Biochemist: The target is the Nucleoporin Nup133/Nup155-like C-terminal domain-containing protein from Amphimedon queenslandica.

Target sequence: MRERLIQIQSPFVEDFLKYTATLQQDNTPLLDILWRYYERNKNYIAAARILDQLARKESVELTLSRRLEYISRAVMCAKSCGSVSSVSGEGEFLHELEEKMEVARIQLSILQGIQSLHHSQHTQQAITELNSKLMDVSQLYGDFADPFNLSECKLSIVHCAGHFDVTLIESLWSEIIEQELQSTLGNDRDTRMQSMRDRLLRLGKLYSRNDSYFPT

Starting minibinder: SSDDDKLEKFAKEAKKAFKKFIKILEDGGDSDDELEKFIRSLIKKLEKYIEIVDDSDSDNEKKKQIKRFLKTIIVIAKAFLKFIKENRKN

The two are predicted to dock like this:
Amino acid sequence: MRERLIQIQSPFVEDFLKYTATLQQDNTPLLDILWRYYERNKNYIAAARILDQLARKESVELTLSRRLEYISRAVMCAKSCGSVSSVSGEGEFLHELEEKMEVARIQLSILQGIQSLHHSQHTQQAITELNSKLMDVSQLYGDFADPFNLSECKLSIVHCAGHFDVTLIESLWSEIIEQELQSTLGNDRDTRMQSMRDRLLRLGKLYSRNDSYFPT
Amino acid sequence: SSDDDKLEKFAKEAKKAFKKFIKILEDGGDSDDELEKFIRSLIKKLEKYIEIVDDSDSDNEKKKQIKRFLKTIIVIAKAFLKFIKENRKN
């Protein structure tokens, strides 16, 4: 049934899917059909909008990884249409999707950081909340990264938001160094040094890739 | 304007300094003493670049961006020096 509906190129199928989706309380399966219908029919912007809607749904049944799959596919769809610059608003929509994807990747890093902590009712509640919807950088910092002491995640948020507070950044780096010293305690000096080099290299590459500090 | 040319030159030097720092992190072959000496020299050079940027009459937004980048490199380099020093004690 699903595959046959996607292959039919008729306005009736589109109207049927849209109407049916408004009637169901859990319309995720129908929205999955609808964006595939649009993609199959090369209506990439419409597909991207449905994918964005799926990523943003507040739901206990969607994981954050699934939301990232939806938003990543939405970016791909929007790029597939974007060769026609004469359509007003499509470039702005693509930029909005790319920004959402960046924030969602930070949200995933926070989720993974919390999952690696000691299991507790507090961490389980946070994991549930982080899977339930896409969040903004303010909520991610104040409700998750800071309370759980995820210094690298806090640094990523500061970079993403464009807030350049030298005192805060220095404090975050001091936290990262202390965490590395404590986590590698008991290893030999060369192993500890290599661990720190690898961590600095990863973080440095992240900043250089997204660096607006170099005006061209 | 000539101020824009100076600012672009400083931006290129800052980018070169960062690439050199990344390469040092990647290569991993130096002794702790040689690495510390190099990092201290890099910090001193970057602090000098900030002084030069501050004296420039260039575009305030580009000047602000270059200073932020240079200060970020210095913060990271100083943090690494702290790690080297503490790691040596153990």

Structural biologist: Every structure here, and every gain, loss or unchanged outcome, is computed rather than measured.

Biochemist: What does Ile22Val/Arg68His/Arg88Glu do to the binder?

Structural biologist: Ile22 rests on the target's Leu201 and Arg68 on its Phe164, while Arg88 grazes its Arg189. The variant scores below the starting design, which remains the baseline. No reliable placement emerges, so the cause is unclear.

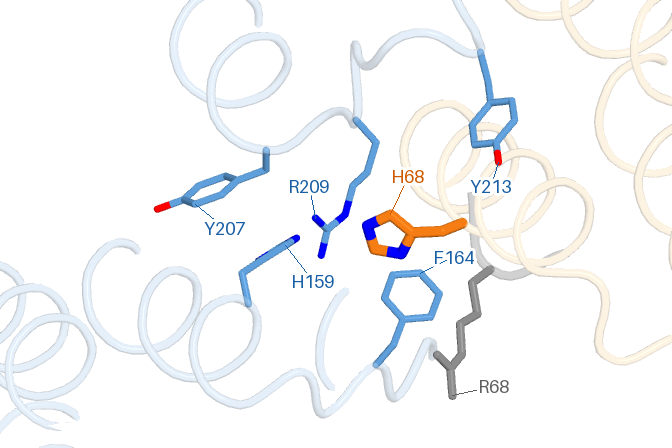
Arg68His, with the old side chain gray, the new one orange, and target residues including Phe164 and Tyr207 blue. Dashes in these pictures mark polar contacts in a single prediction; the text counts only contacts that most of the models share.

Biochemist: And Ile66Val/Thr72Phe?

Structural biologist: Ile66 and Thr72 only brush target Tyr213 and Phe164, respectively. This pair ranks lower. Its position on the target is uncertain, leaving no contacts to explain why.

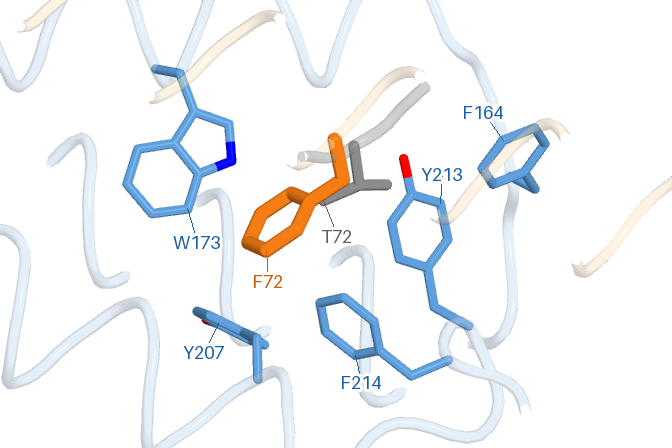
Thr72Phe beside target Phe164, Trp173 and Tyr207.

Biochemist: What about Arg68Glu/Lys71Gln/Asn87Met?

Structural biologist: In helix 3, Arg68 meets target Phe164, Lys71 skims Val166, and Asn87 hydrogen-bonds to the target backbone at Arg189. The variant ranks far higher and becomes the baseline. Glu68 and Gln71 both lie against Phe164, Met87 lies along target Arg189 and Arg192, and binder Thr72 and Ile76 gain target Tyr207. Methionine may suit the arginines' hydrocarbon stems, though no substitution can be credited alone.

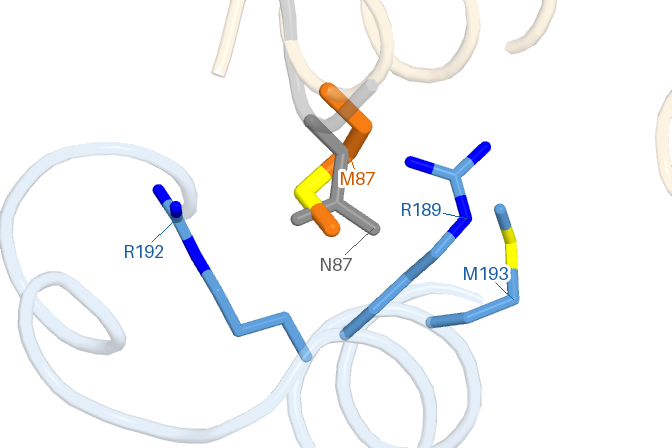
Asn87Met with target Arg189, Arg192 and Met193.

Biochemist: How does Phe18Trp/Leu25Met/Phe83His fare?

Structural biologist: Phe18 touches target Ser208, Leu25 covers Leu200 and Leu201, and Phe83 nestles among target Ile177, Glu180, Leu181, Arg192 and Met196. The set is predicted to be strongly deleterious, with no dependable pose. Polar histidine may suit that largely greasy pocket poorly.

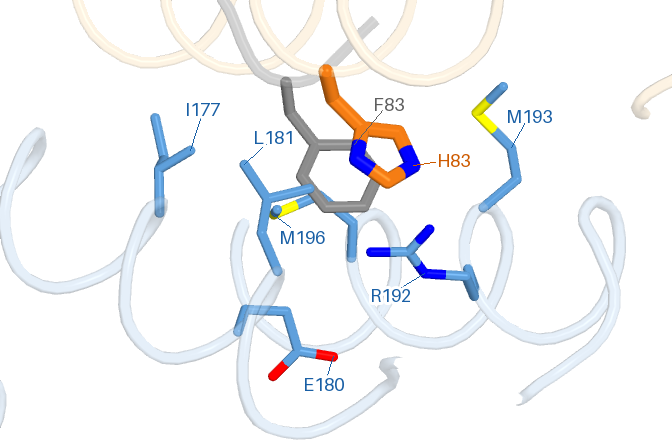
Phe83His amid target Ile177, Leu181 and Met196.

Biochemist: And Lys12Tyr/Leu25Met/Gln71Asn?

Structural biologist: Lys12 has no stable partner, Leu25 sits on target Leu200 and Leu201, and Gln71 on Phe164. This scores below the baseline. Met25 adds target Arg197, but Asn71 loses Phe164, perhaps for lack of reach, and binder Lys82 loses its hydrogen bond to target Ser174.

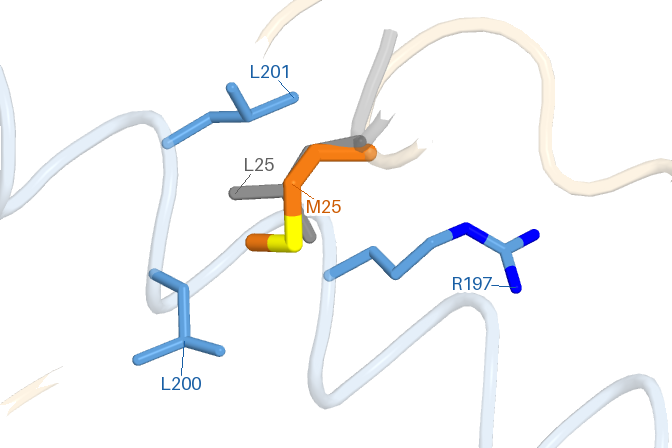
Leu25Met near target Arg197, Leu200 and Leu201.

Biochemist: What comes of Val75Ile/Phe83Tyr?

Structural biologist: Val75 contacts target Ile169, Glu170 and Trp173, and Phe83 fills its pocket. The pair is predicted to be neutral. Both positions keep their partners, and Tyr83 adds hydrogen bonds to target Thr184 and the Arg192 backbone. These may merely repay the cost of taking its hydroxyl out of water.

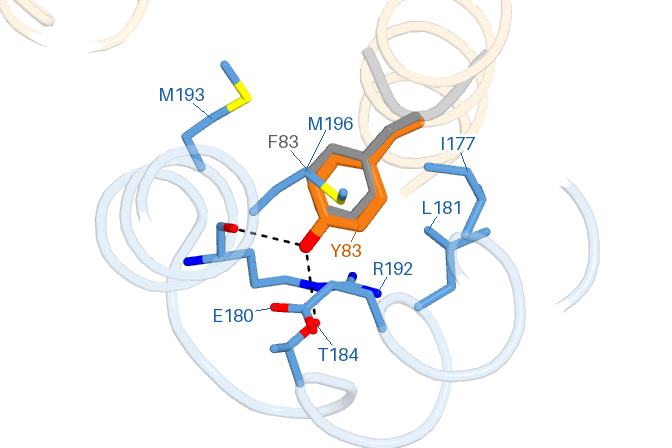
Phe83Tyr with target Ile177, Thr184 and Arg192.

Biochemist: And Ala11Val/Glu61Asp/Asn90Leu?

Structural biologist: Ala11 lies against target Phe214, Glu61 makes no lasting contact, and Asn90 grazes target Arg192. The variant ranks lower. Asp61 and Leu90 gain nothing, while Val11 loses Phe214, suggesting that a branched side chain fits less well there.

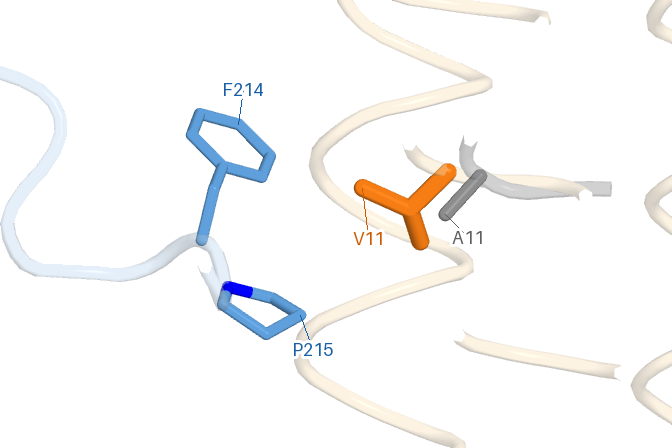
Ala11Val beside target Phe214 and Pro215.

Biochemist: What about Phe83Tyr/Arg88Met?

Structural biologist: Phe83 occupies the pocket around target Ile177, and Arg88 has no regular partner. This scores below the baseline. Tyr83 forms the same hydrogen bonds, Met88 stays unengaged, and binder Phe18 leaves target Ser208. Since tyrosine was tolerated before, Arg88Met may be responsible, though its contacts don't show how.

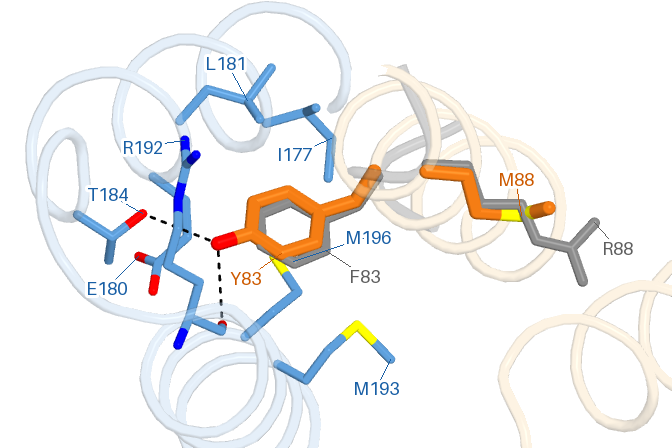
Phe83Tyr/Arg88Met with target Thr184, Arg192 and Met193.

Biochemist: How does Glu61Leu/Ile76Asp/Phe83Met compare?

Structural biologist: Glu61 is free of the target, Ile76 rests on its Trp173 and Tyr207, and Phe83 fills the pocket. It ranks far lower, and the binder shifts. Asp76 hydrogen-bonds to target His159, Trp173 and Tyr213, while Met83 gains Leu200 but loses Glu180, Leu181 and Arg192. Burying a carboxylate and removing the ring could both be costly.

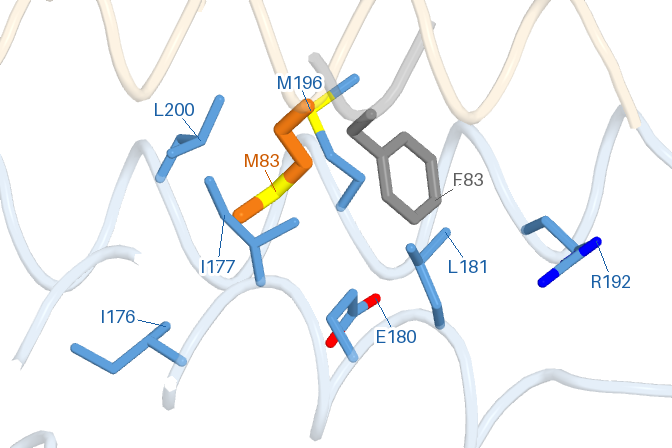
Phe83Met among target Ile177, Met196 and Leu200.

Biochemist: And Ala79Leu/Asn90Gly?

Structural biologist: Ala79 tucks against target Trp173 and Ile177, while Asn90 brushes Arg192. The pair scores far below the baseline and cannot be placed with confidence. Leucine probably needs more room than this spot offers, although its effect isn't isolated.

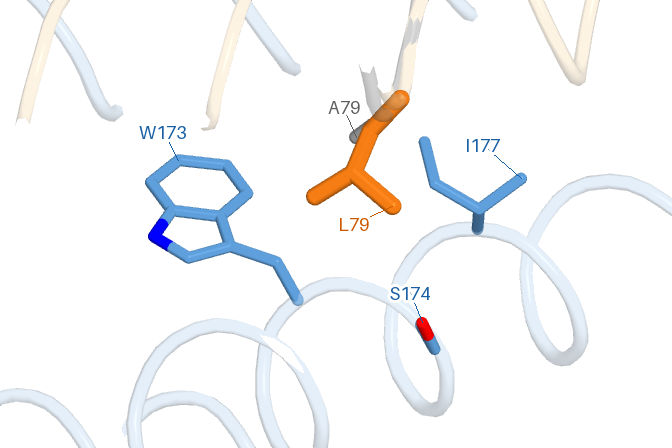
Ala79Leu facing target Trp173, Ser174 and Ile177.

Biochemist: What happens with Leu25Met/Phe80Lys/Lys82Glu?

Structural biologist: Leu25 covers the target's leucine pair, Phe80 meets its Met193, Met196, Arg197 and Leu200, and Lys82 hydrogen-bonds to its Ser174. The prediction is strongly deleterious, without a trustworthy pose. Putting lysine's charge into Phe80's mostly nonpolar patch is a plausible cause.

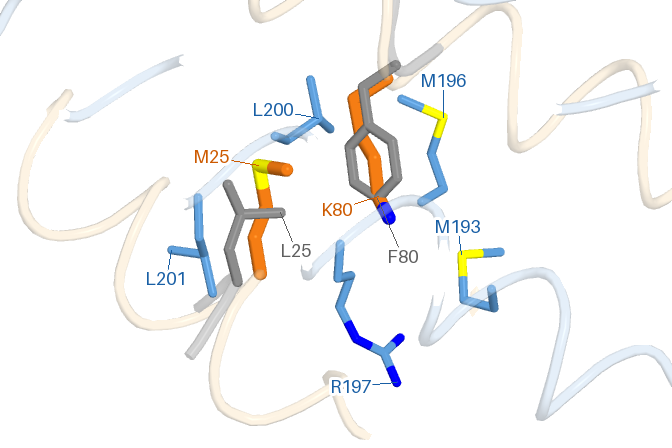
Phe80Lys and Leu25Met, overlaid on the baseline pose, with target Met193, Met196 and Leu200.

Biochemist: And Ala11Ile/Leu25Ala/Gly28Arg?

Structural biologist: Ala11 touches target Phe214, Leu25 the same leucines, and Gly28, in a loop, skims target Arg197. This ranks far lower. Arg28 reaches target Gln194, but Ile11 loses Phe214 and Ala25 gives up the leucines. Lost hydrophobic packing likely outweighs the gain.

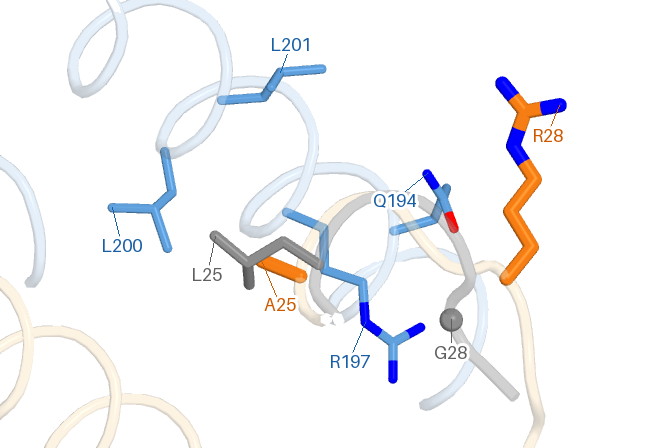
Leu25Ala and Gly28Arg near target Gln194, Arg197, Leu200 and Leu201.

Biochemist: What about Gln71Leu/Ala77Val?

Structural biologist: Gln71 leans on target Phe164, and Ala77 has no consistent contact. The variant scores level with the baseline and isn't kept. Leu71 retains Phe164 and Val77 adds nothing, so reach may matter more than polarity at position 71.

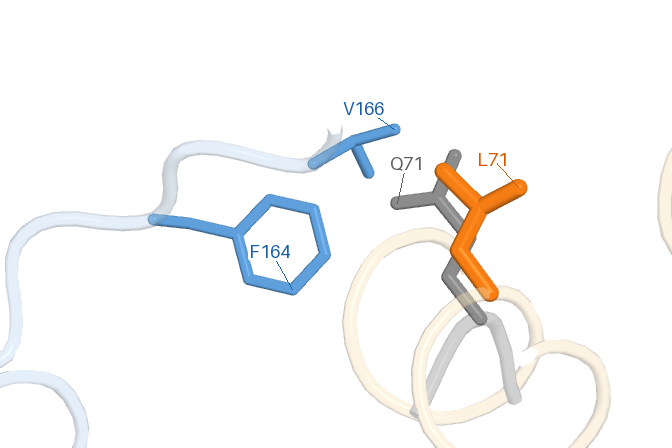
Gln71Leu beside target Phe164 and Val166.

Biochemist: And Lys62Tyr/Thr72Phe/Ile76Arg?

Structural biologist: Lys62 contacts the target's Tyr213, Thr72 its Tyr207, and Ile76 its Trp173 and Tyr207. The set is predicted to be beneficial and becomes the baseline. Tyr62 keeps Tyr213, Phe72 spans target His159, Gly204 and Tyr207, and Arg76 lies against Trp173 and Gly204. The larger side chains may fill this surface better. Thr72Phe also appeared in a lower-ranking variant, so its company seems to matter.

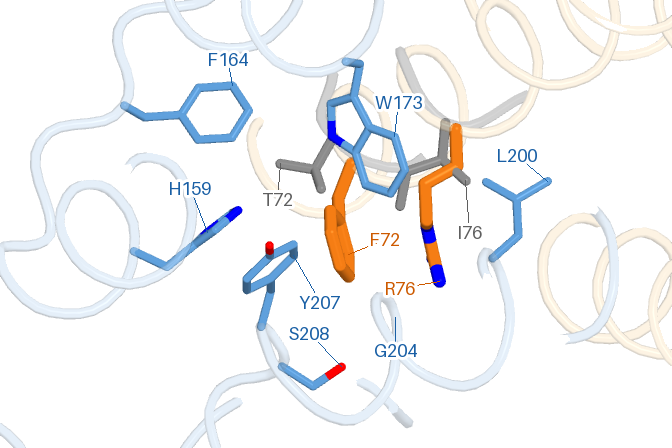
Thr72Phe and Ile76Arg with target His159, Trp173, Gly204 and Tyr207.

Biochemist: How does Phe18Tyr/Leu35Met/Phe83Tyr do?

Structural biologist: Phe18 now rests on target Pro215 and Thr216, Leu35 grazes Met193, and Phe83 holds its pocket. The result is predicted to be neutral, so the baseline stays. Tyr18 only brushes target Gly204, Met35 settles onto Met193, and Tyr83 makes its usual hydrogen bonds. Gains and losses may cancel.

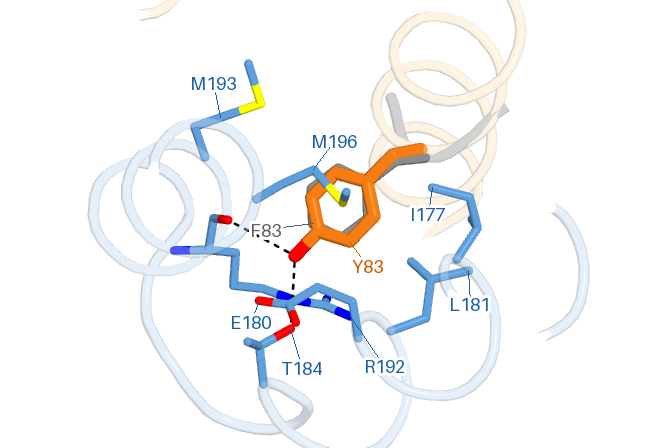
Phe83Tyr amid target Thr184, Arg192 and Met196.

Biochemist: And Leu25Phe/Glu26Leu/Arg76Tyr?

Structural biologist: Leu25 meets the target's Arg197, Leu200 and Leu201, Glu26 its Leu201, and Arg76 its Trp173 and Gly204. This scores far below the baseline. Phe25 loses Leu201, Leu26 adds target Pro215, and Tyr76 hydrogen-bonds to the Leu200 backbone. The binder moves, perhaps because the new rings crowd around Leu200.

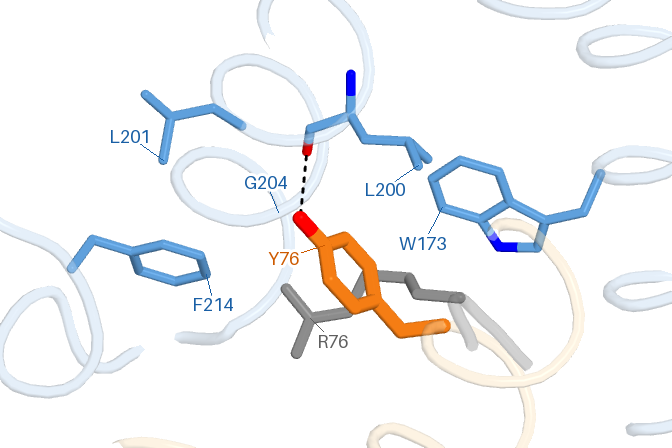
Arg76Tyr near target Trp173, Leu200 and Gly204.

Biochemist: What about Ile66Val/Ile73His?

Structural biologist: Ile66 now touches target Phe214, while Ile73 lacks a steady partner. The variant ranks higher and is carried forward. Val66 meets target Tyr213, and His73 lies against Gly204 and Tyr207, hydrogen-bonding to the latter's backbone. Binder Tyr49 also gains a hydrogen bond to the Tyr213 backbone. Recruiting an idle position may help, though the substitutions aren't separated.

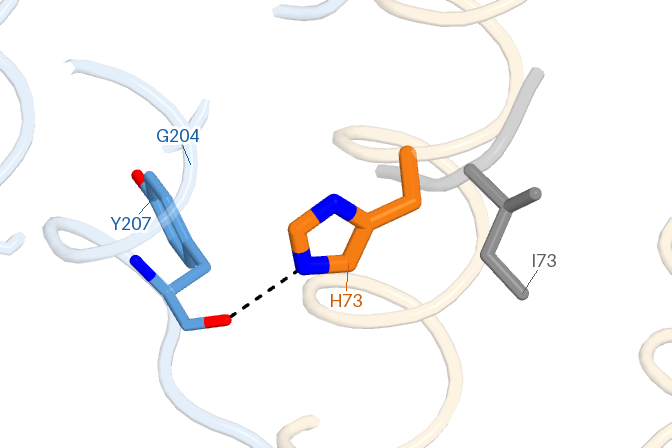
Ile73His beside target Gly204 and Tyr207.

Biochemist: Which design is best overall?

Structural biologist: That one, combining Lys62Tyr/Ile66Val/Arg68Glu/Lys71Gln/Thr72Phe/Ile73His/Ile76Arg/Asn87Met. It scores far above the start, with a confidently predicted interface.

Final sequence: SSDDDKLEKFAKEAKKAFKKFIKILEDGGDSDDELEKFIRSLIKKLEKYIEIVDDSDSDNEYKKQVKEFLQFHIVRAKAFLKFIKEMRKN

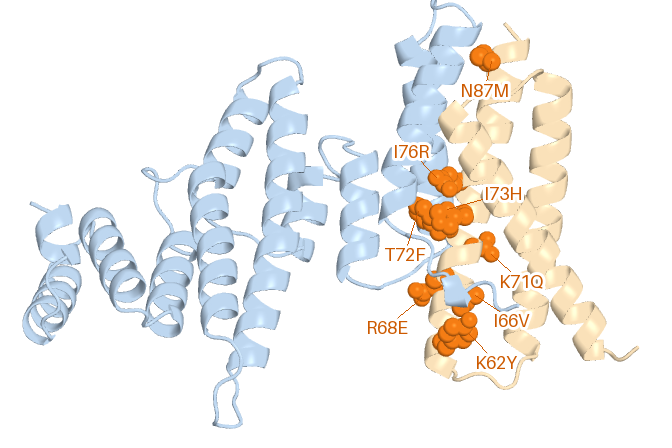
The whole final complex, with the target pale blue, the binder pale orange, and side chains that differ from the start as orange spheres.

Biochemist: So what does this target want from a binder?

Structural biologist: The predictions favor an interface carried by helix 3. They keep Phe83, with tyrosine sometimes tolerated, in the pocket by target Ile177 and Leu181, nonpolar Phe80 on target Met193 and Met196, and small Ala79 against target Trp173. From helix 1, Leu25 covers target Leu200 and Leu201.

Around that core, they favor Met87 along the target's arginines, enough length at binder position 71 to reach target Phe164, and Phe72, His73 and Arg76 across target Trp173, Gly204 and Tyr207. These arrive in groups, so their individual roles are inferred.

With the same caution, the predictions disfavor branching at binder position 11, replacing Leu25, aspartate or tyrosine at 76, bulk at 79, lysine at 80, and histidine or methionine at 83. Extra hydrogen bonds alone are no assurance of a higher rank.